Researcher: A lone phenylalanine stands out in the site this antibody Fv faces on a DUF3006 domain-containing protein from Bacillota.

The target is: MKGIIDRFEGQFAIVELDDGEIVNVPKIRMPSDAEEGMVIDIDETITINYKETEIRKTENDSLAKELWED

The starting Fv is: VH: EVQLLESGGGLVQPGGSLRLSCAASGFTFKLYLMSWVRQAPGKGLEWVSSIEQFDGDTYYADSVKGRFTISRDNSKNTLYLQMNSLRAEDTAVYYCARGVYEPSTGGVLLDVWGQGTTVTVSS VL: QAVLTQPASLSASPGASASLTCTLRSGINVGDYDIYWYQQKPGSPPQYLLRYYSDSDKQQGSGVPSRFSGSKDASANAGILLISGLQSEDEADYYCMIYLDNRSVFGGGTKLTVL

Here is the predicted structure of the unmutated complex.
């Protein structure tokens, strides 16, 4: 299943799941390169979904690019 | 509708064994700390054991350490308590409870409880 | 010595207030812990009422009336559950809890009688 890292607070990552459920995950279970806004896959372990993270980044960049094109 | 349903209680002789189960539904089970809490007849609540998210660390009350084993099967959304070497003082209603971390303080809230299953240890 | 101490019973009249105390053992400072409160009626599992850490860091349980509130008395080293405007349905057992050393530690419980 997937989630998005909303933020870090104390020793926890605050994660929003696809169904809107908010869960608090200890940082020690997060990948060391996890950052706010990244998409994660939650299976037996937590891994960064680089493809989906890049898709979200590309969509945001495309919106910003359109705003600056004349 | 988060739900927890305990089963496996019954009458057992001292020195016997029982395995309790707690079926979870309505939430992503593997992402929560889970606990067993018991209550002897006419007495207060006593925490028994907890297991952290995923297949994380386990913790036990001194009164059950070495006799009880908590475990979870995240593929079946089920929490277990294996109780060995049962004693009369283990007679209680056993509750399954879901734990939620408090990020700002490091505390844990037991926010959802099952109905309980009764264990009676008697000759 | 018990980690959390609660009086065994308390009585109060309908419409009055009840102040339930949860005193921490010497050496454990109430200021450092969330104080969780649970209500239990006969034949039912406990239900979460509220959490109090500080006035800026507290939580009311879902559906719990605002007449239930938490506080701390630092001089008494105690968490406090205040129930104002007491109603007959508030008659129940009340437990405090803290999370200490990876353990959920409960008080002995207070039986509140509304007379």
């Amino acid at each position: 299943m997937k989630g998005i890292i909303d933020r870090f607070e104390g020793q926890f990552a605050i994660v929003e799941l696809d169904d809107g459920e908010i869960v608090n995950v200890p940082k020690i279970r997060m990948p060391s390169d996890a950052e706010e806004g990244m998409v994660i896959d939650i299976d037996e372990t937590i891994t960064i979904n680089y493809k989906e993270t890049e898709i979200r980044k590309t969509e945001n960049d495309s919106l910003a690019k359109e705003l600056w094109e004349d | 509708e988060v739900q927890l349903l305990e089963s496996g209680g019954g009458l057992v002789q001292p020195g016997g064994s029982l395995r309790l189960s707690c079926a979870a539904s309505g939430f992503t089970f593997k992402l929560y700390l889970m606990s067993w809490v018991r209550q002897a007849p006419g007495k207060g609540l006593e925490w028994v054991s907890s297991i952290e998210q995923f297949d994380g660390d386990t913790y036990y009350a001194d009164s059950v350490k070495g006799r009880f084993t908590i475990s979870r099967d995240n593929s079946k959304n089920t929490l277990y308590l294996q109780m060995n070497s049962l004693r009369a003082e283990d007679t209680a209603v056993y509750y399954c409870a879901r734990g939620v971390y408090e990020p700002s303080t490091g505390g844990v809230l037991l926010d959802v409880w099952g109905q309980g299953t009764t264990v009676t240890v008697s000759s | 010595q018990a980690v959390l101490t609660q009086p065994a019973s308390l009585s109060a009249s309908p419409g009055a207030s009840a102040s339930l105390t949860c005193t921490l053992r010497s050496g454990i400072n109430v200021g450092d812990y969330d104080i969780y409160w649970y209500q239990q009626k006969p034949g039912s599992p406990p239900q979460y009422l509220l959490r109090y850490y500080s006035d800026s860091d507290k939580q009311q349980g879902s559906g719990v009336p605002s007449r239930f509130s938490g506080s701390k008395d630092a001089s008494a080293n105690a968490g406090i559950l205040l129930i104002s405007g007491l109603q007959s349905e508030d008659e129940a057992d009340y437990y405090c809890m803290i999370y200490l050393d990876n353990r959920s530690v409960f008080g002995g419980g207070t039986k509140l009688t509304v007379l």

Modeller: Every structure and change in binding here is computed, with nothing measured. Numbering is sequential along each chain, and each mutant is compared with the parent sequence, the best design so far.

Researcher: What does heavy-chain Y32V, in CDR-H1, do?

Modeller: It underperforms in silico. Tyr32 hydrogen-bonds to target Glu21 and rests against Glu21 and Val23. Valine cannot supply that bond, but the mutant's placement is too uncertain to establish the cause.

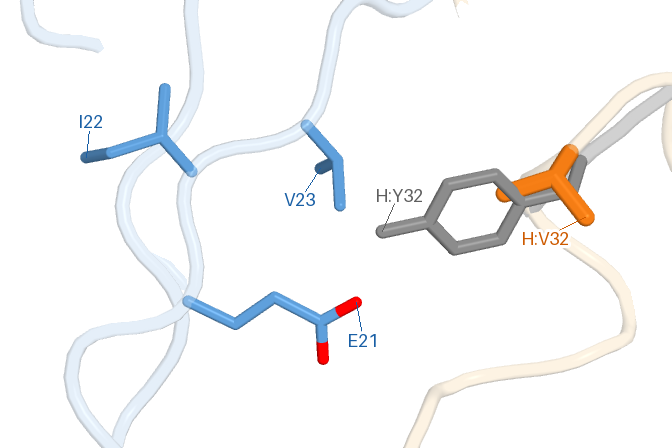
Heavy-chain Y32V, with the old side chain gray, the new one orange and target Glu21, Ile22 and Val23 blue. Only one of the repeated predictions is pictured each time, with dashes for its possible hydrogen bonds; the text follows the consensus of the predictions, so the two can differ.

Researcher: And heavy-chain E102I, in CDR-H3?

Modeller: It is predicted to be neutral, so the parent sequence stays. Glu102 only grazes target Phe12, and isoleucine finds no lasting contact.

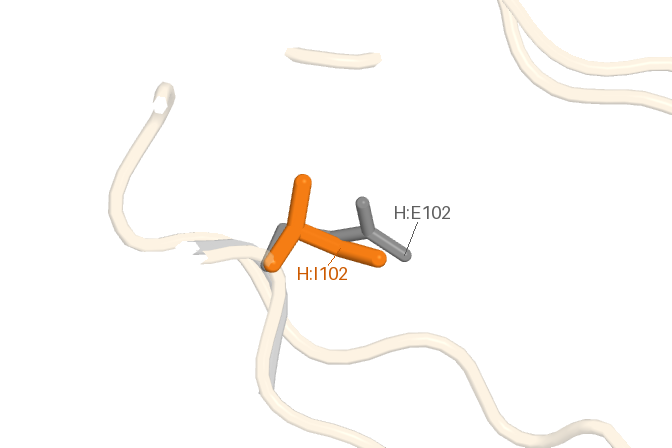
Heavy-chain E102I, with no target residue near enough to draw.

Researcher: What about its neighbour, heavy-chain P103N?

Modeller: Predicted affinity is far lower. Pro103 nestles against target Glu9, Phe12, Ile14 and Asn24. The mutant has no reliable pose, but polar asparagine probably sacrifices both the ring's fit and its backbone restraint.

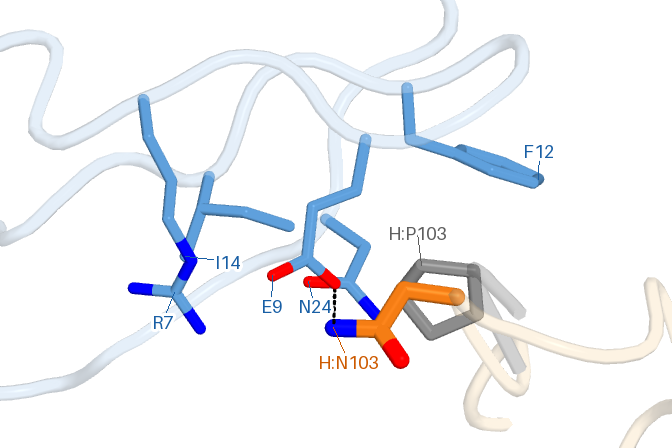
Heavy-chain P103N beside target Glu9, Phe12, Ile14 and Asn24.

Researcher: How does heavy-chain Y32G fare?

Modeller: It comes out about level in the prediction and is not kept. Tyrosine's contacts vanish, as does the one between heavy-chain Gln53 and target Pro26. The ring therefore seems dispensable, and the contacts do not explain why valine fares worse.

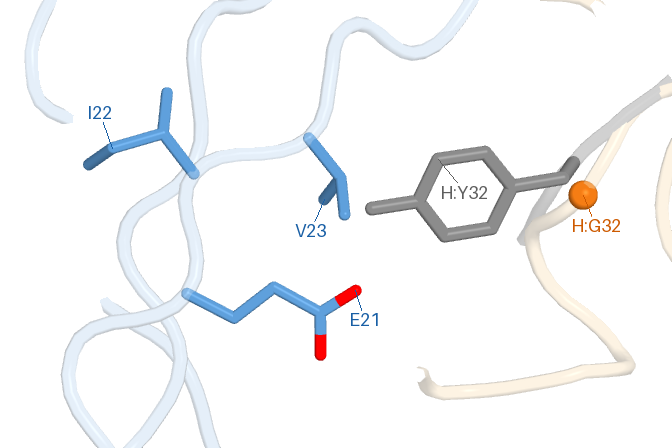
Heavy-chain Y32G beside target Glu21, Ile22 and Val23.

Researcher: Take heavy-chain F27H in CDR-H1 with S104E in CDR-H3.

Modeller: The pair is predicted to be deleterious. Phe27 brushes target Glu21, and Ser104 brushes target Glu9. The new glutamate might repel Glu9, but the pose is uncertain and neither swap is isolated.

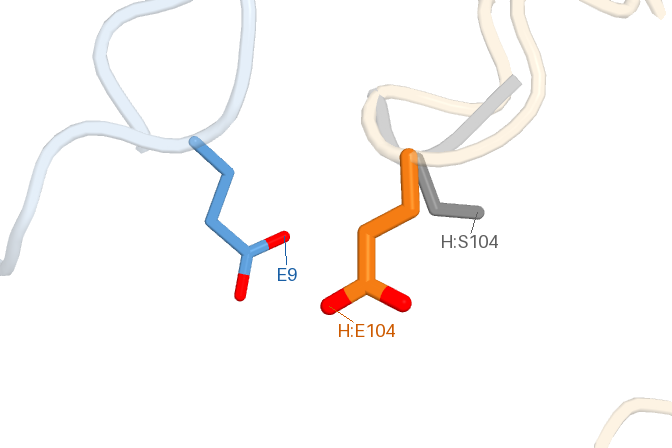
Heavy-chain S104E beside target Glu9.

Researcher: What if heavy-chain K30T, in CDR-H1, accompanies P103N?

Modeller: That mutant falls far behind in the prediction and cannot be placed confidently. Lys30 normally hydrogen-bonds to the backbone of target Ile42 and Asp43. Since P103N is already very costly alone, threonine's share is unknown.

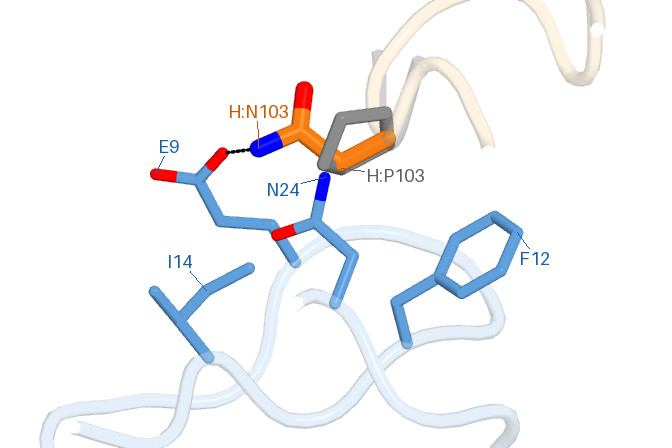
Heavy-chain P103N near target Glu9, Phe12, Ile14 and Asn24.

Researcher: And heavy-chain F54A in CDR-H2 with V100T in CDR-H3?

Modeller: They underperform badly in silico, leaving no dependable pose. Phe54 lies against target Arg29, Ile42, Glu44 and Ile46, while Val100 skims target Asn24. Lost hydrophobic bulk at 54 is a plausible cause, though the swaps are not separated.

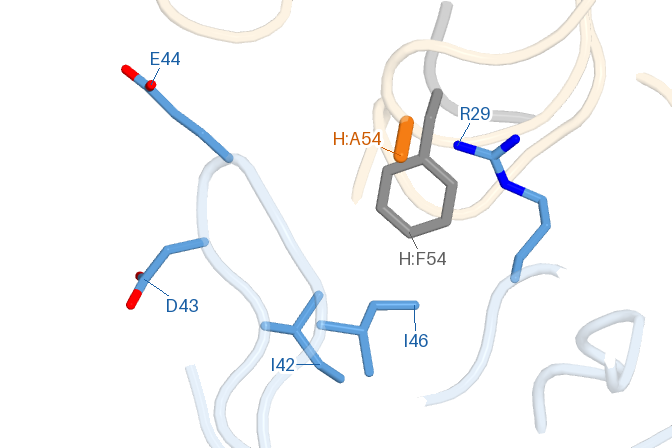
Heavy-chain F54A beside target Arg29, Ile42, Glu44 and Ile46.

Researcher: What does heavy-chain F27Y do?

Modeller: Predicted affinity is essentially unchanged, and the parent sequence stands. Either ring only just reaches target Glu21, so the hydroxyl apparently adds little.

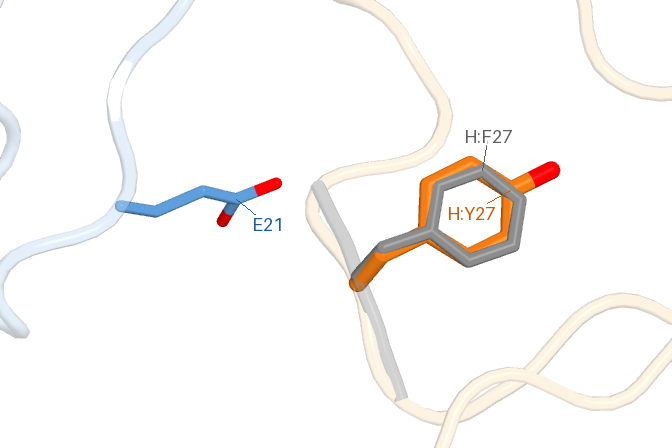
Heavy-chain F27Y beside target Glu21.

Researcher: How about heavy-chain Q53M in CDR-H2 with Y101N in CDR-H3?

Modeller: Together they are predicted to be strongly deleterious. Gln53 hydrogen-bonds to the backbone of target Asn24 and touches Pro26. Tyr101 leans on target Phe12 and Pro26, and its backbone bonds to Asn24. Losing that aromatic packing may matter, but the pose is unreliable and either swap could contribute.

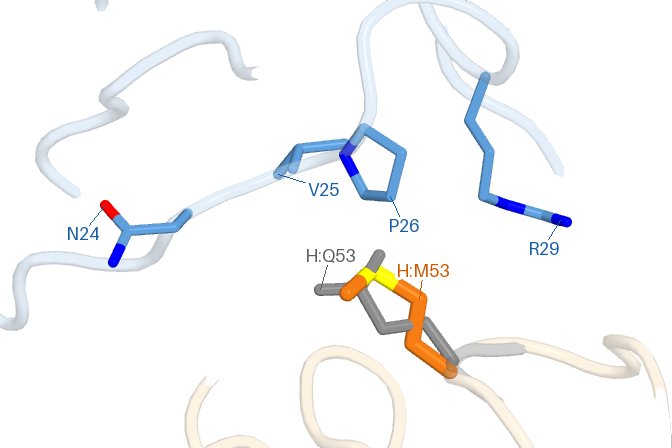
Heavy-chain Q53M, laid onto the parent's pose, with target Asn24, Val25, Pro26 and Arg29.

Researcher: And heavy-chain F54L with V108I, in CDR-H2 and CDR-H3?

Modeller: This mutant outperforms in silico and becomes the parent sequence. Leu54 retains only the contact with target Ile46, and heavy-chain Lys30 loses its bond to target Asp43. However, heavy-chain Glu52 gains a salt bridge to target Arg29, and heavy-chain Gln53 now meets target Val25 and Arg29. Smaller leucine may let the loop settle differently. Position 108 makes no steady contact before or after, but could act indirectly.

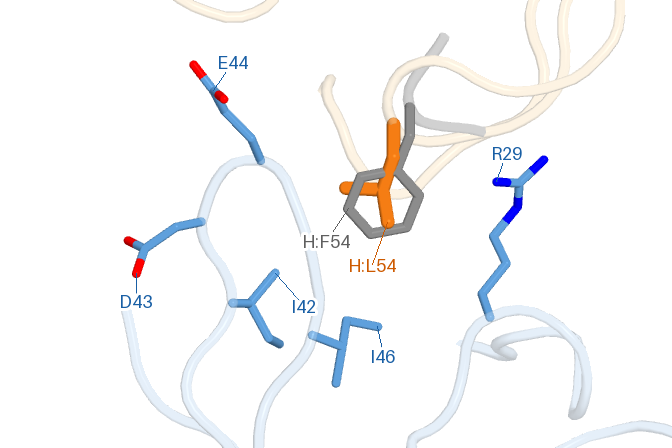
Heavy-chain F54L beside target Arg29, Ile42, Glu44 and Ile46.

Researcher: From there, what do heavy-chain Y32R and Y101V do?

Modeller: They are predicted to be neutral together and are not kept. Arg32 replaces the hydrogen bond to target Glu21 with a salt bridge and bonds to the backbone of target Ile22. Val101 covers less surface but still touches target Phe12 and keeps its backbone bond to target Asn24. Heavy-chain Glu52 loses its salt bridge, so gains and losses may cancel.

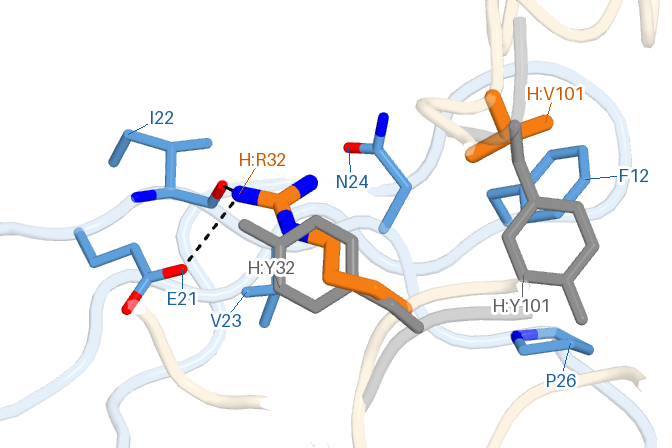
Heavy-chain Y32R and Y101V with target Phe12, Glu21, Ile22, Asn24 and Pro26.

Researcher: What about heavy-chain T28W, in CDR-H1, with Q53Y?

Modeller: Predicted affinity is lower. Trp28 still touches target Met1 and Leu17 but trades threonine's hydrogen bonds with target Glu21 for one with Asp19. Tyr53 bonds to the target backbone at Pro26 instead of Asn24, and heavy-chain Glu52 loses its salt bridge. The added bulk may fit poorly at either position.

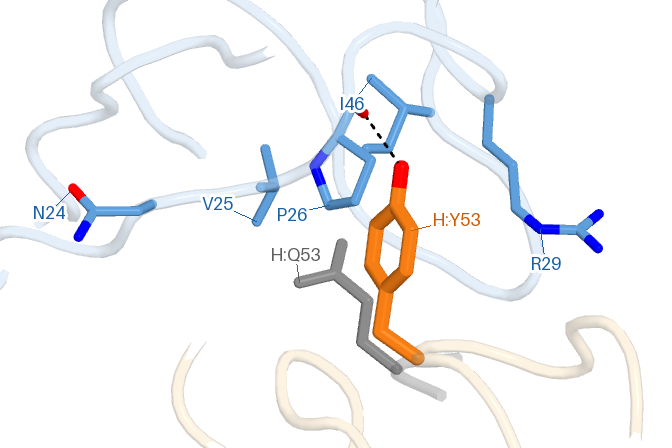
Heavy-chain Q53Y beside target Asn24, Val25, Pro26 and Arg29.

Researcher: How does heavy-chain P103M fare?

Modeller: It comes out far behind in the prediction, without a trustworthy pose. As both methionine and asparagine fail here, the patch around target Phe12 and Ile14 probably favors proline's compact, rigid shape over hydrophobicity alone.

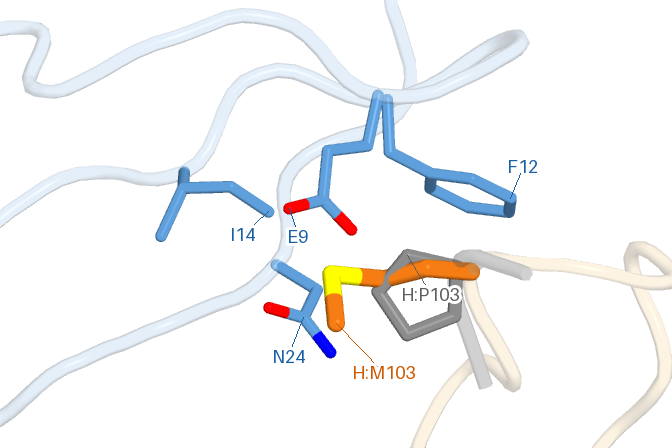
Heavy-chain P103M beside target Glu9, Phe12, Ile14 and Asn24.

Researcher: And heavy-chain E102P?

Modeller: It underperforms in silico. Both residues merely graze target Phe12, but heavy-chain Gln53 loses its hold on target Asn24 and Val25, and heavy-chain Tyr101 stops packing against Asn24. Since isoleucine is tolerated earlier, proline's backbone constraint is the likely problem.

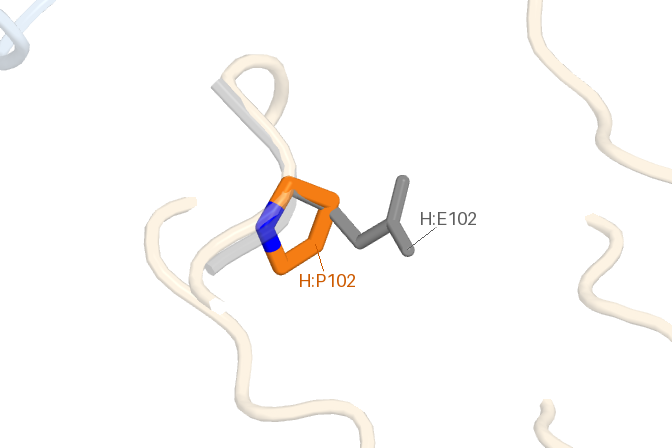
Heavy-chain E102P, with no target residue near enough to draw.

Researcher: What happens with heavy-chain Y101D?

Modeller: The swap is predicted to be deleterious. Aspartate keeps the contact with target Phe12 and the backbone bond, but no longer packs against target Asn24 or Pro26. Heavy-chain Gln53 also loses contacts. Valine sheds similar packing in a neutral double mutant, so charge beside this largely nonpolar patch may be the difference.

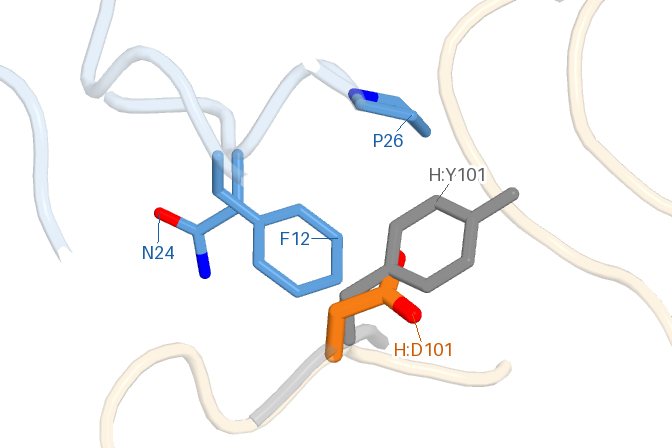
Heavy-chain Y101D beside target Phe12, Asn24 and Pro26.

Researcher: Take heavy-chain T28I with L54A.

Modeller: Predicted affinity is much lower, and the pose is unresolved. Isoleucine lacks the hydroxyl that Thr28 offers target Glu21, and alanine has less reach toward target Ile46. Both mutants carrying Ala54 fare badly, although neither isolates it.

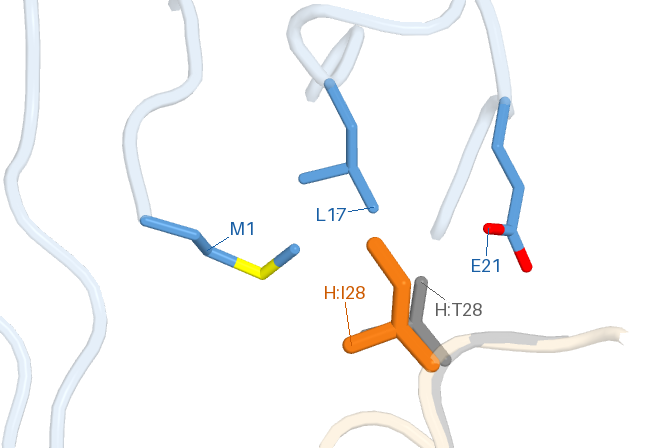
Heavy-chain T28I, laid onto the parent's pose, with target Met1, Leu17 and Glu21.

Researcher: And heavy-chain Q53L?

Modeller: It comes out far ahead in the prediction and becomes the parent sequence. Leucine touches only target Pro26, giving up glutamine's bond to Asn24 and contacts with Val25 and Arg29. Heavy-chain Glu52 loses its salt bridge, and heavy-chain Tyr101 its packing against Asn24. These losses do not explain the gain. Perhaps leucine is easier to bury beside Pro26 than polar glutamine, though methionine and tyrosine there appear only in losing double mutants.

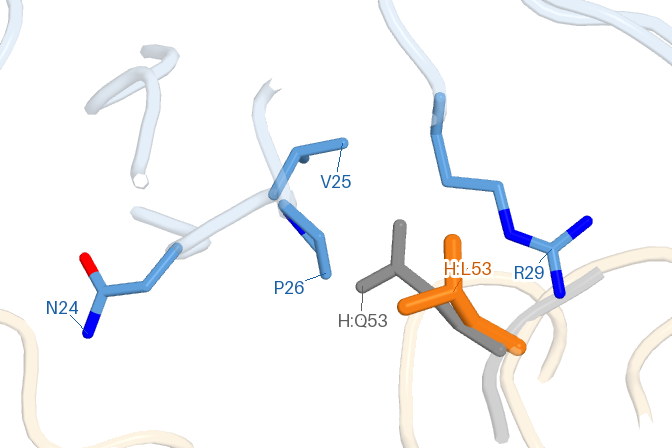
Heavy-chain Q53L beside target Asn24, Val25, Pro26 and Arg29.

Researcher: Which design ranks highest overall?

Modeller: The one carrying heavy-chain Q53L, F54L and V108I. Its predicted affinity is far higher than the start's, with moderate confidence in the modelled interface.

Its sequence is: VH: EVQLLESGGGLVQPGGSLRLSCAASGFTFKLYLMSWVRQAPGKGLEWVSSIELLDGDTYYADSVKGRFTISRDNSKNTLYLQMNSLRAEDTAVYYCARGVYEPSTGGILLDVWGQGTTVTVSS VL: QAVLTQPASLSASPGASASLTCTLRSGINVGDYDIYWYQQKPGSPPQYLLRYYSDSDKQQGSGVPSRFSGSKDASANAGILLISGLQSEDEADYYCMIYLDNRSVFGGGTKLTVL

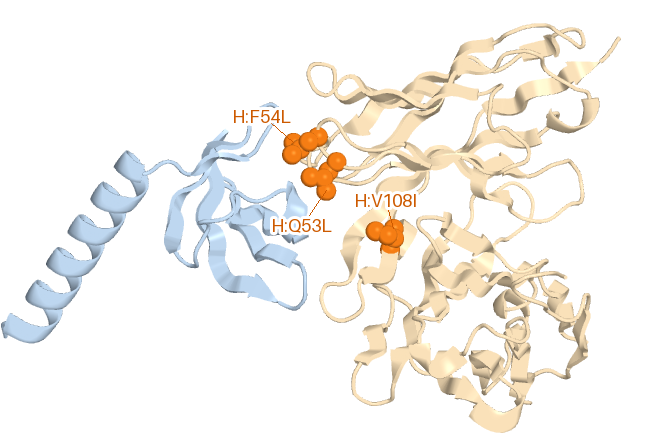
The final complex, with the target pale blue, the binder pale orange and side chains differing from the start as orange spheres.

Researcher: So what does this target want from a binder?

Modeller: The predictions favor an interface carried by the heavy-chain loops. In CDR-H3, they favor Pro103 against target Phe12 and Ile14, with an uncharged side chain such as Tyr101 spanning target Phe12 and Pro26. In CDR-H2, they favor medium-sized hydrophobic residues: Leu53 on target Pro26 and, less certainly, Leu54 on target Ile46. In CDR-H1, the best design keeps Thr28 bonded to target Glu21, Lys30 bonded to the backbone of target Ile42, and Leu31 against target Leu17, Val23 and Ile42, though none is varied alone. Position 32 is more forgiving.

On the heavy chain, the predictions disfavor replacing Pro103 or introducing Val32, Asp101 or Pro102. Double mutants also cast doubt on Ala54 and Asn101. A longer list of contacts does not by itself mean higher predicted affinity.